# Changing an antibody Fv against PCNA

The target is proliferating cell nuclear antigen (PCNA), from environmental samples.

Target sequence, possibly a single domain: MIKLEFSAKTSTSNEWKAVISAITTLVEEATFEATVEGISFRGMDPSHVALIDISWPNSAFEKYDCDSDIKFGVRIDEFSKLIKRAEKKDSIEINISDDNMLLVSIGKNKNTK

Starting Fv, numbered sequentially along each chain: VH: EVKLVESGGGLVQPGGSLKLSCATSGFTFEYYAMYWVRQNSEKRLEWVAFISDDGSEKFYADIVKGRFTISRDNAKNTLYLQMSRLKSEDTAMYYCTRDDVNIKQPNKSNPTLDDWGQGTLVTVSA VL: DIQMTQTTSSLSASLGDRVTISCRASQDIKNLLNWYQQKPDGTVKLLIFYTIKQYSGVPSRFSGSGSGTDYSLTISNLEQEDIATYFCQQNYNERFTFGGGTKLEIL

All structures and binding effects here are inferred by computation, not observed.

## Heavy-chain Gln105Arg + light-chain Tyr50Glu

According to the model, heavy-chain Gln105Arg + light-chain Tyr50Glu likely diminishes binding severely relative to the starting design, our first incumbent. Gln105 only grazes target Gly73 and Leu102, but Tyr50 packs against target Ile2, Ser97, Met101 and Leu103 and hydrogen-bonds to Ser97 and Asp99. The new design has no reliable pose. Trading that ring for a carboxylate beside a target aspartate is the obvious suspect, though the two changes cannot be separated.

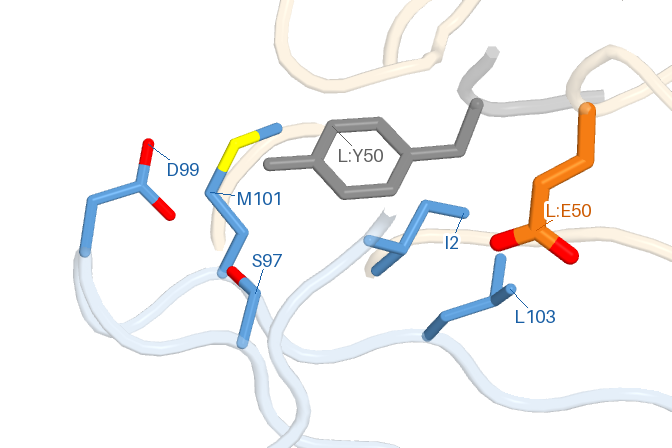
Light-chain Tyr50Glu, with the old side chain gray, the new one orange, and target Ile2, Ser97, Asp99, Met101 and Leu103 blue. The close-ups each come from a single predicted structure, whose polar contacts are dashed; a bond that most other predictions lack is treated as absent in the text.

## Light-chain Tyr50Arg

The predicted effect of light-chain Tyr50Arg is a large drop in target engagement, again without a dependable pose. Arginine could in principle pair with target Asp99, but it is flexible and charged. I infer that the hydrophobic patch of target Ile2, Met101 and Leu103 needs the ring more than it needs a complementary charge nearby.

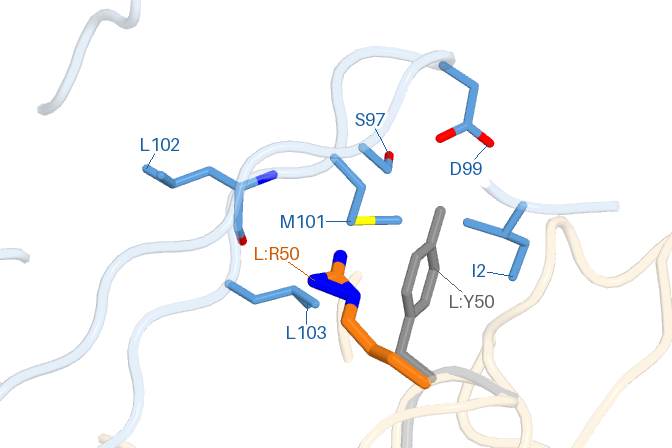
Light-chain Tyr50Arg, laid onto the incumbent's pose, near target Ile2, Ser97, Asp99, Met101 and Leu103.

## Light-chain Ile52Tyr

Carrying light-chain Ile52Tyr, the Fv forms a weaker predicted interaction than the incumbent. Ile52, in CDR-L2, rests on target Ile2 and Leu4, aliphatic against aliphatic. Tyrosine may be too long and flat for that spot, but the model cannot place the complex confidently enough to show it.

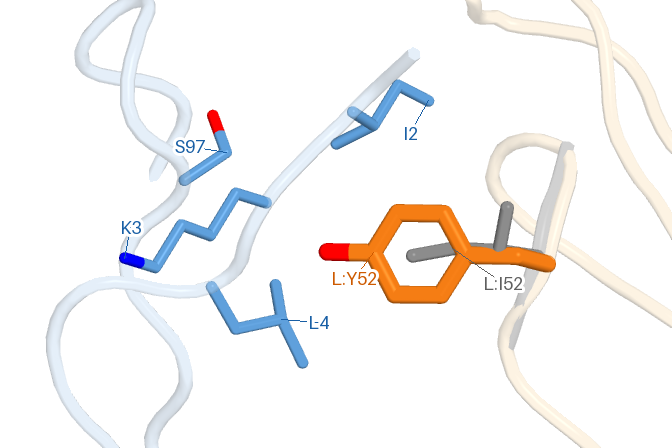
Light-chain Ile52Tyr, overlaid on the incumbent's pose, beside target Ile2 and Leu4.

## Light-chain Ile52Val

The Fv bearing light-chain Ile52Val is expected to hold the target less well than the incumbent. Valine, one carbon smaller, still packs on target Ile2 but no longer reaches Leu4. With both a larger and a smaller residue faring worse, this site appears sensitive to size and shape.

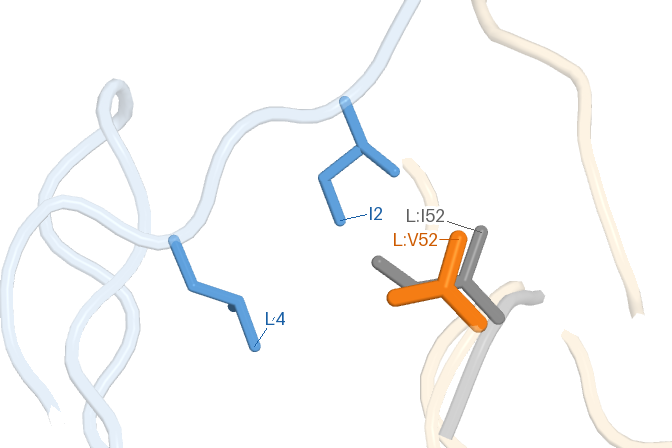
Light-chain Ile52Val with target Ile2 and Leu4.

## Light-chain Tyr50Asn

By the model's account, light-chain Tyr50Asn likely weakens binding a great deal, and no trustworthy pose emerges. Asparagine can hydrogen-bond, but it is probably too short to reach target Ser97 and Asp99 as tyrosine does, and it offers Met101 and Leu103 little surface. Since a neutral replacement also fares badly, charge alone seems not to be the problem here.

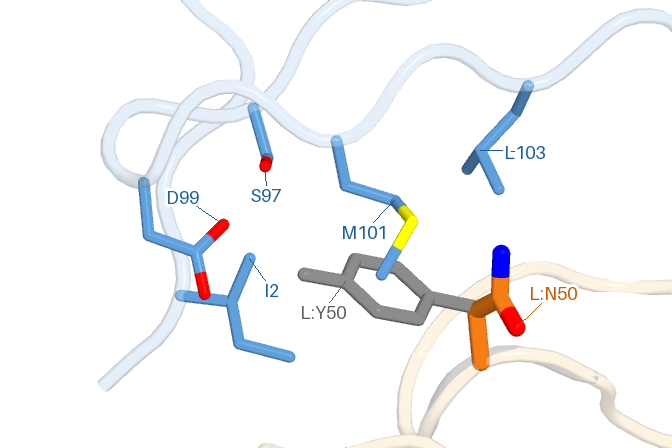
Light-chain Tyr50Asn, placed on the incumbent's pose, among target Ile2, Ser97, Asp99, Met101 and Leu103.

## Heavy-chain Ile103Pro

With heavy-chain Ile103Pro, computed engagement falls far below the incumbent's, and the pose becomes uncertain. Ile103, in CDR-H3, only brushes target Leu102 and Leu103, so lost packing hardly explains this. Proline restricts the backbone and has no amide hydrogen, which may stop the loop from lying along the target's strand.

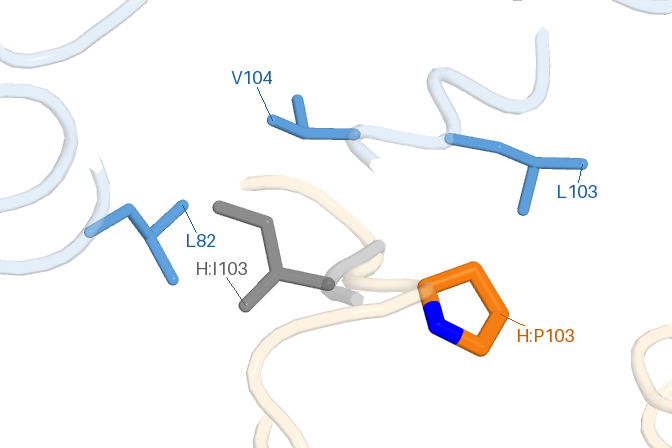
Heavy-chain Ile103Pro, superimposed on the incumbent's pose, near target Leu82, Leu103 and Val104.

## Heavy-chain Asp100Trp + Gln105Asn

Heavy-chain Asp100Trp + Gln105Asn gives a weaker modelled interaction than the incumbent, with no settled pose. Asp100 makes a backbone hydrogen bond to target Arg85, and tryptophan puts a bulky ring where an acid suited that basic neighbor. Asparagine shortens a side chain that was scarcely in contact. Either change could contribute.

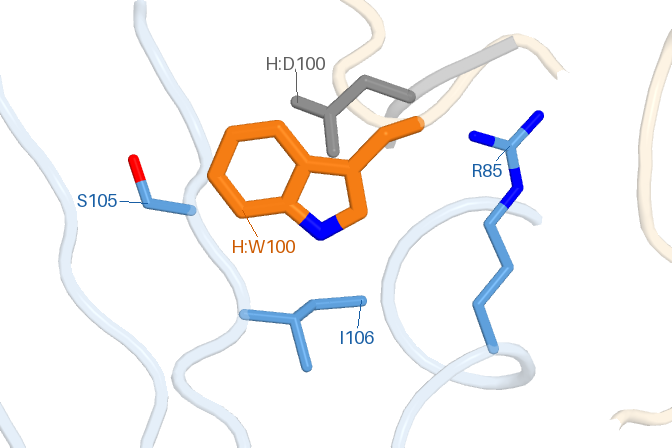
Heavy-chain Asp100Trp with target Arg85, Ser105 and Ile106.

## Light-chain Leu32Lys + Lys53Arg

An Fv with light-chain Leu32Lys + Lys53Arg is predicted to grip the target far less well than the incumbent. Leu32 packs on target Met101, while Lys53 forms a salt bridge with target Glu93 and lies near the like-charged Lys63. Arginine keeps the charge, so I suspect the lysine placed against methionine, but there is no reliable pose or single change to confirm it.

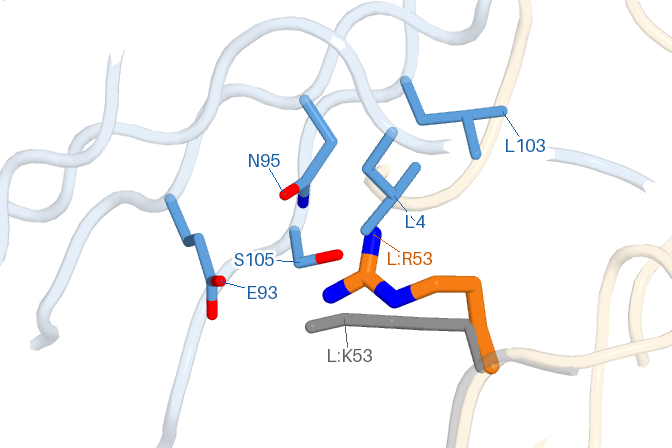
Light-chain Lys53Arg near target Leu4, Glu93, Asn95, Leu103 and Ser105.

## Heavy-chain Asp99Tyr + light-chain Tyr50Asn

The model suggests that heavy-chain Asp99Tyr + light-chain Tyr50Asn greatly diminishes binding, leaving the pose unresolved. Heavy-chain Asp99 makes only glancing contact with target Arg85. Tyr50Asn alone already causes a large predicted loss, so we learn only that the new tyrosine does not rescue it.

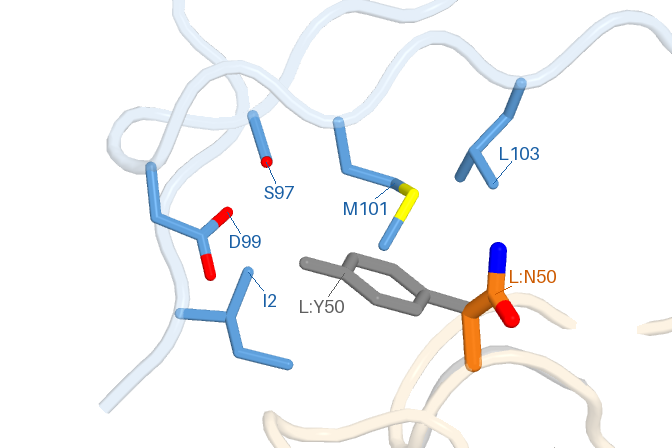
Light-chain Tyr50Asn, set on the incumbent's pose, with target Ile2, Ser97, Asp99, Met101 and Leu103.

## Heavy-chain Gln105Phe

The predicted effect of heavy-chain Gln105Phe is improved engagement, and this design becomes the incumbent. Where glutamine skimmed target Gly73 and Leu102, phenylalanine packs on Val74 and Leu102. The ring presumably covers hydrophobic surface that the polar amide left unused. Elsewhere, heavy-chain Asp114 gains a salt bridge to target Lys108.

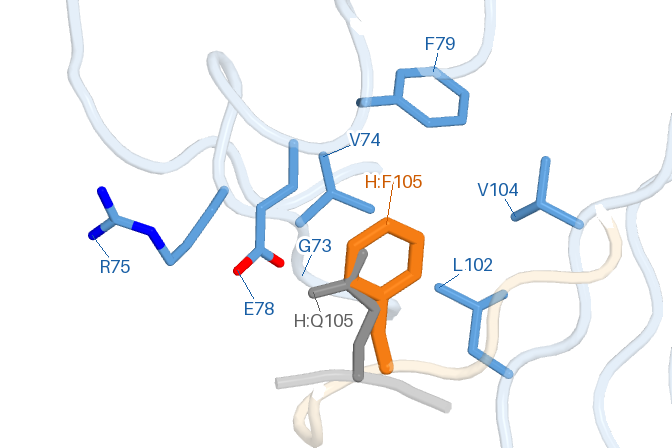
Heavy-chain Gln105Phe with target Gly73, Val74, Glu78, Leu102 and Val104.

## Heavy-chain Ile103Leu

Carrying heavy-chain Ile103Leu, the Fv forms a predicted interaction that roughly matches the incumbent's, so isoleucine stays. In the incumbent, Ile103 now packs on target Leu82. Leucine keeps that contact, adds Glu78, Phe79 and Val104, and pairs its backbone with Val104, while heavy-chain Lys104 settles on target Leu103. However, heavy-chain Asp114 and Asp115 lose their salt bridges to target Lys108. Gains and losses may cancel, and either aliphatic isomer seems to fit.

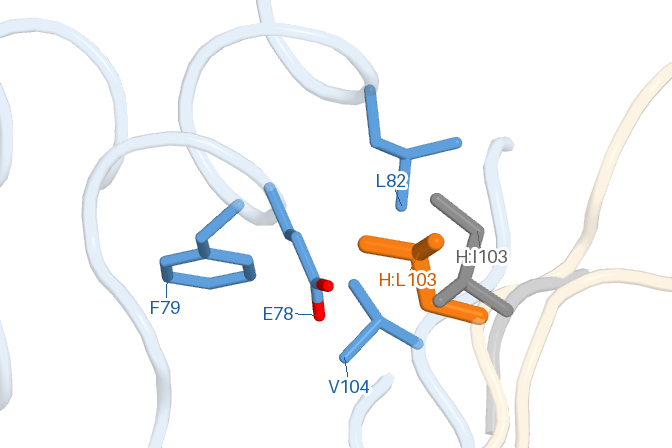
Heavy-chain Ile103Leu among target Glu78, Phe79, Leu82 and Val104.

## Heavy-chain Asn102Val + Lys104Phe

The Fv bearing heavy-chain Asn102Val + Lys104Phe is computed to hold the target better than the incumbent and replaces it, retaining Phe105. Asn102 lightly touched target Val104, Ser105 and Ile106, whereas valine packs on Ser105. Lys104 lay on target Met101, and phenylalanine covers both Met101 and Leu103.

Heavy-chain Val101 gains a backbone-to-backbone hydrogen bond with target Ile106. Hydrogen bonds return between heavy-chain Asp100 and target Arg85, and between light-chain Tyr50 and target Ser97, although the salt bridges to target Lys108 go. Valine favors an extended backbone and phenylalanine suits a nonpolar patch, so both may help CDR-H3 lie along the strand, but neither can be credited alone.

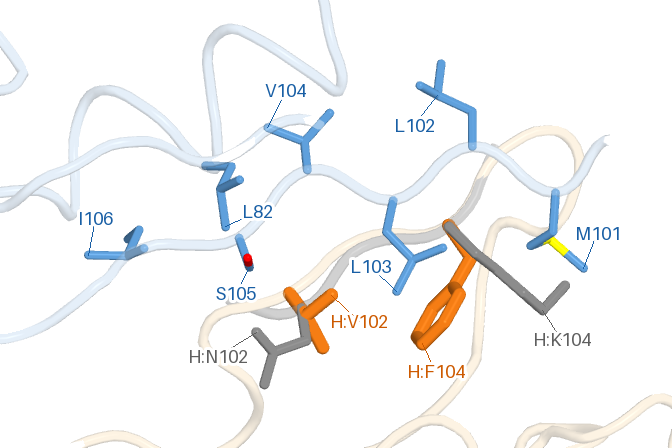
Heavy-chain Asn102Val + Lys104Phe along target Met101, Leu103, Val104, Ser105 and Ile106.

## Heavy-chain Thr112Ile

In the model, heavy-chain Thr112Ile likely diminishes binding. Neither residue makes a steady target contact, so any effect is presumably indirect, perhaps through the shape of CDR-H3. Heavy-chain Asp100 loses its hydrogen bond and salt bridge to target Arg85, heavy-chain Val101 loses its backbone pairing with target Ile106, and light-chain Lys53 comes close to target Lys63.

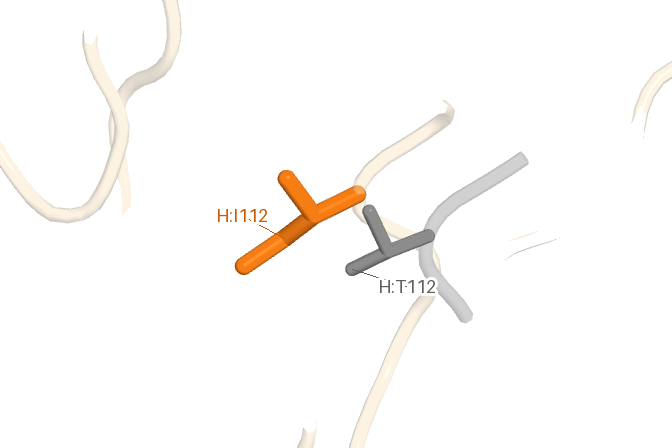
Heavy-chain Thr112Ile, with no target residue near enough to draw.

## Light-chain Lys53Gln + Ser56Tyr

Light-chain Lys53Gln + Ser56Tyr reduces predicted engagement relative to the incumbent. Lys53 bridges to target Glu93 and both packs on and hydrogen-bonds to Asn95, while glutamine makes only faint contacts. Tyr56 packs on target Ser105, Ile106 and Gly107 but gives up serine's hydrogen bond to the Lys108 backbone.

The heavy chain shifts too. Asp99 replaces Asp100 in hydrogen bonding to target Arg85, and backbone pairing moves from Val101 with target Ile106 to Val102 with target Val104. The new packing apparently does not repay the lost polar contacts, though I cannot divide the cost between the changes.

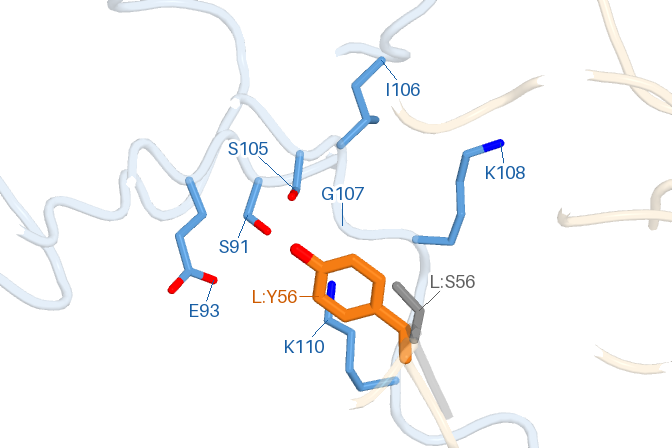
Light-chain Ser56Tyr beside target Ser105, Ile106, Gly107 and Lys108.

## Heavy-chain Phe104Tyr + light-chain Lys53Trp

With heavy-chain Phe104Tyr + light-chain Lys53Trp, the modelled interaction is much weaker than the incumbent's. Tyr104 only skims target Met101 and Leu103, where phenylalanine packed, perhaps because the hydroxyl suits that surface poorly. Trp53 packs on target Leu4, Asn95 and Leu103 but cannot form the Glu93 salt bridge. Heavy-chain Val101 and Val102 also lose their hold on target Ile106 and Ser105, and a new bridge from heavy-chain Asp114 to target Lys110 does not compensate. Either change could be responsible.

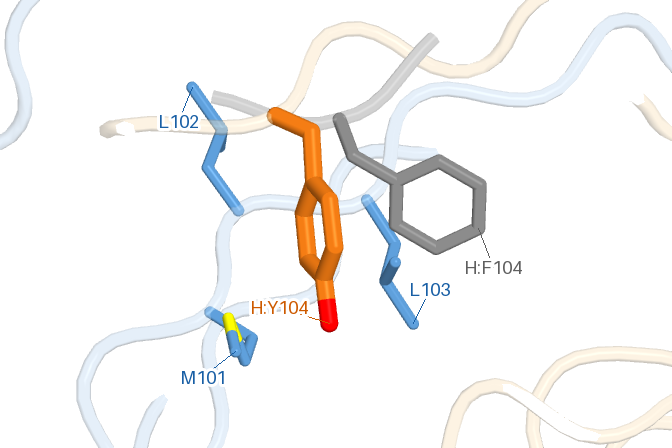
Heavy-chain Phe104Tyr with target Met101, Leu102 and Leu103.

## Heavy-chain Ile103Tyr + light-chain Tyr55Trp

The Fv bearing heavy-chain Ile103Tyr + light-chain Tyr55Trp is expected to bind less well than the incumbent. Ile103 packs on target Glu78 and Leu82 and pairs its backbone with Val104, and tyrosine keeps none of this firmly. Light-chain position 55 is marginal with either ring. Hydrogen bonds from heavy-chain Asp100 to target Arg85 and from light-chain Tyr50 to target Ser97 also disappear. Tyr103 may be too bulky between helix and strand, but it is not tested alone.

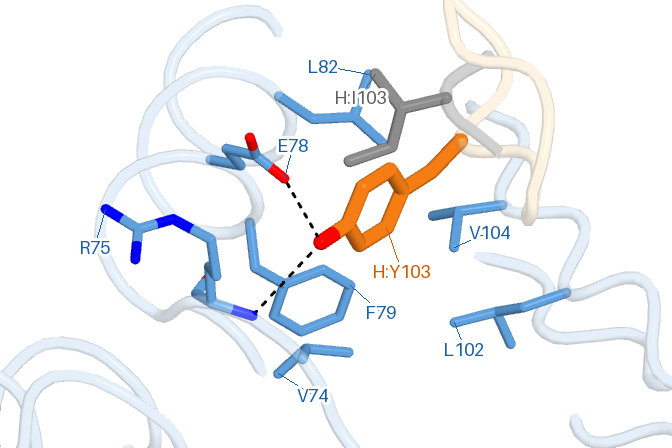
Heavy-chain Ile103Tyr near target Glu78, Phe79, Leu82, Leu102 and Val104.

## The resulting design

The best design carries heavy-chain Asn102Val + Lys104Phe + Gln105Phe and an unchanged light chain. Its interface is modelled with confidence, and its predicted binding is far better than at the start.

Final Fv: VH: EVKLVESGGGLVQPGGSLKLSCATSGFTFEYYAMYWVRQNSEKRLEWVAFISDDGSEKFYADIVKGRFTISRDNAKNTLYLQMSRLKSEDTAMYYCTRDDVVIFFPNKSNPTLDDWGQGTLVTVSA VL: DIQMTQTTSSLSASLGDRVTISCRASQDIKNLLNWYQQKPDGTVKLLIFYTIKQYSGVPSRFSGSGSGTDYSLTISNLEQEDIATYFCQQNYNERFTFGGGTKLEIL

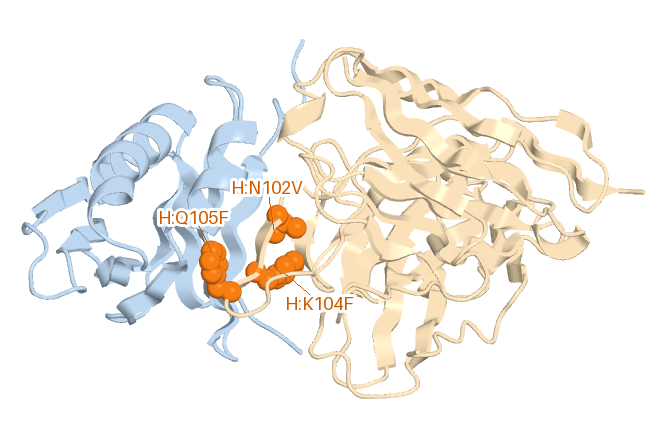
The whole final complex, with the target pale blue, the Fv pale orange, and side chains that differ from the start as orange spheres.

## What this target wants from a binder

The predictions favor a hydrophobic CDR-H3 running along the target's strand, with heavy-chain Val101, Ile103 and Phe105 pairing backbones with target Ile106, Val104 and Leu102. Phenylalanine at heavy-chain 105, the only gain traced to a single change, ends up against target Val74, Arg75, Glu78, Leu102 and Val104. Heavy-chain 103 suits isoleucine or leucine, and Val102 and Phe104 are favored as a pair. Heavy-chain Tyr31, Tyr32 and Asp100 gather around target Arg85.

On the light chain, the predictions favor Tyr50, with its ring on target Ile2, Met101 and Leu103 and its hydrogen bonds to Ser97 and Asp99, and Ile52, sized to span target Ile2 and Leu4. Lys53 facing target Glu93 and Ser56 at the target Lys108 backbone look worth keeping, though they were only changed in combinations.

They argue against charged or short polar residues at light-chain 50, valine or tyrosine at light-chain 52, and proline at heavy-chain 103. Extra hydrophobic bulk is no general remedy: it looks unhelpful where it displaces polar contacts, and even away from the interface, at heavy-chain Thr112, it can cost predicted binding.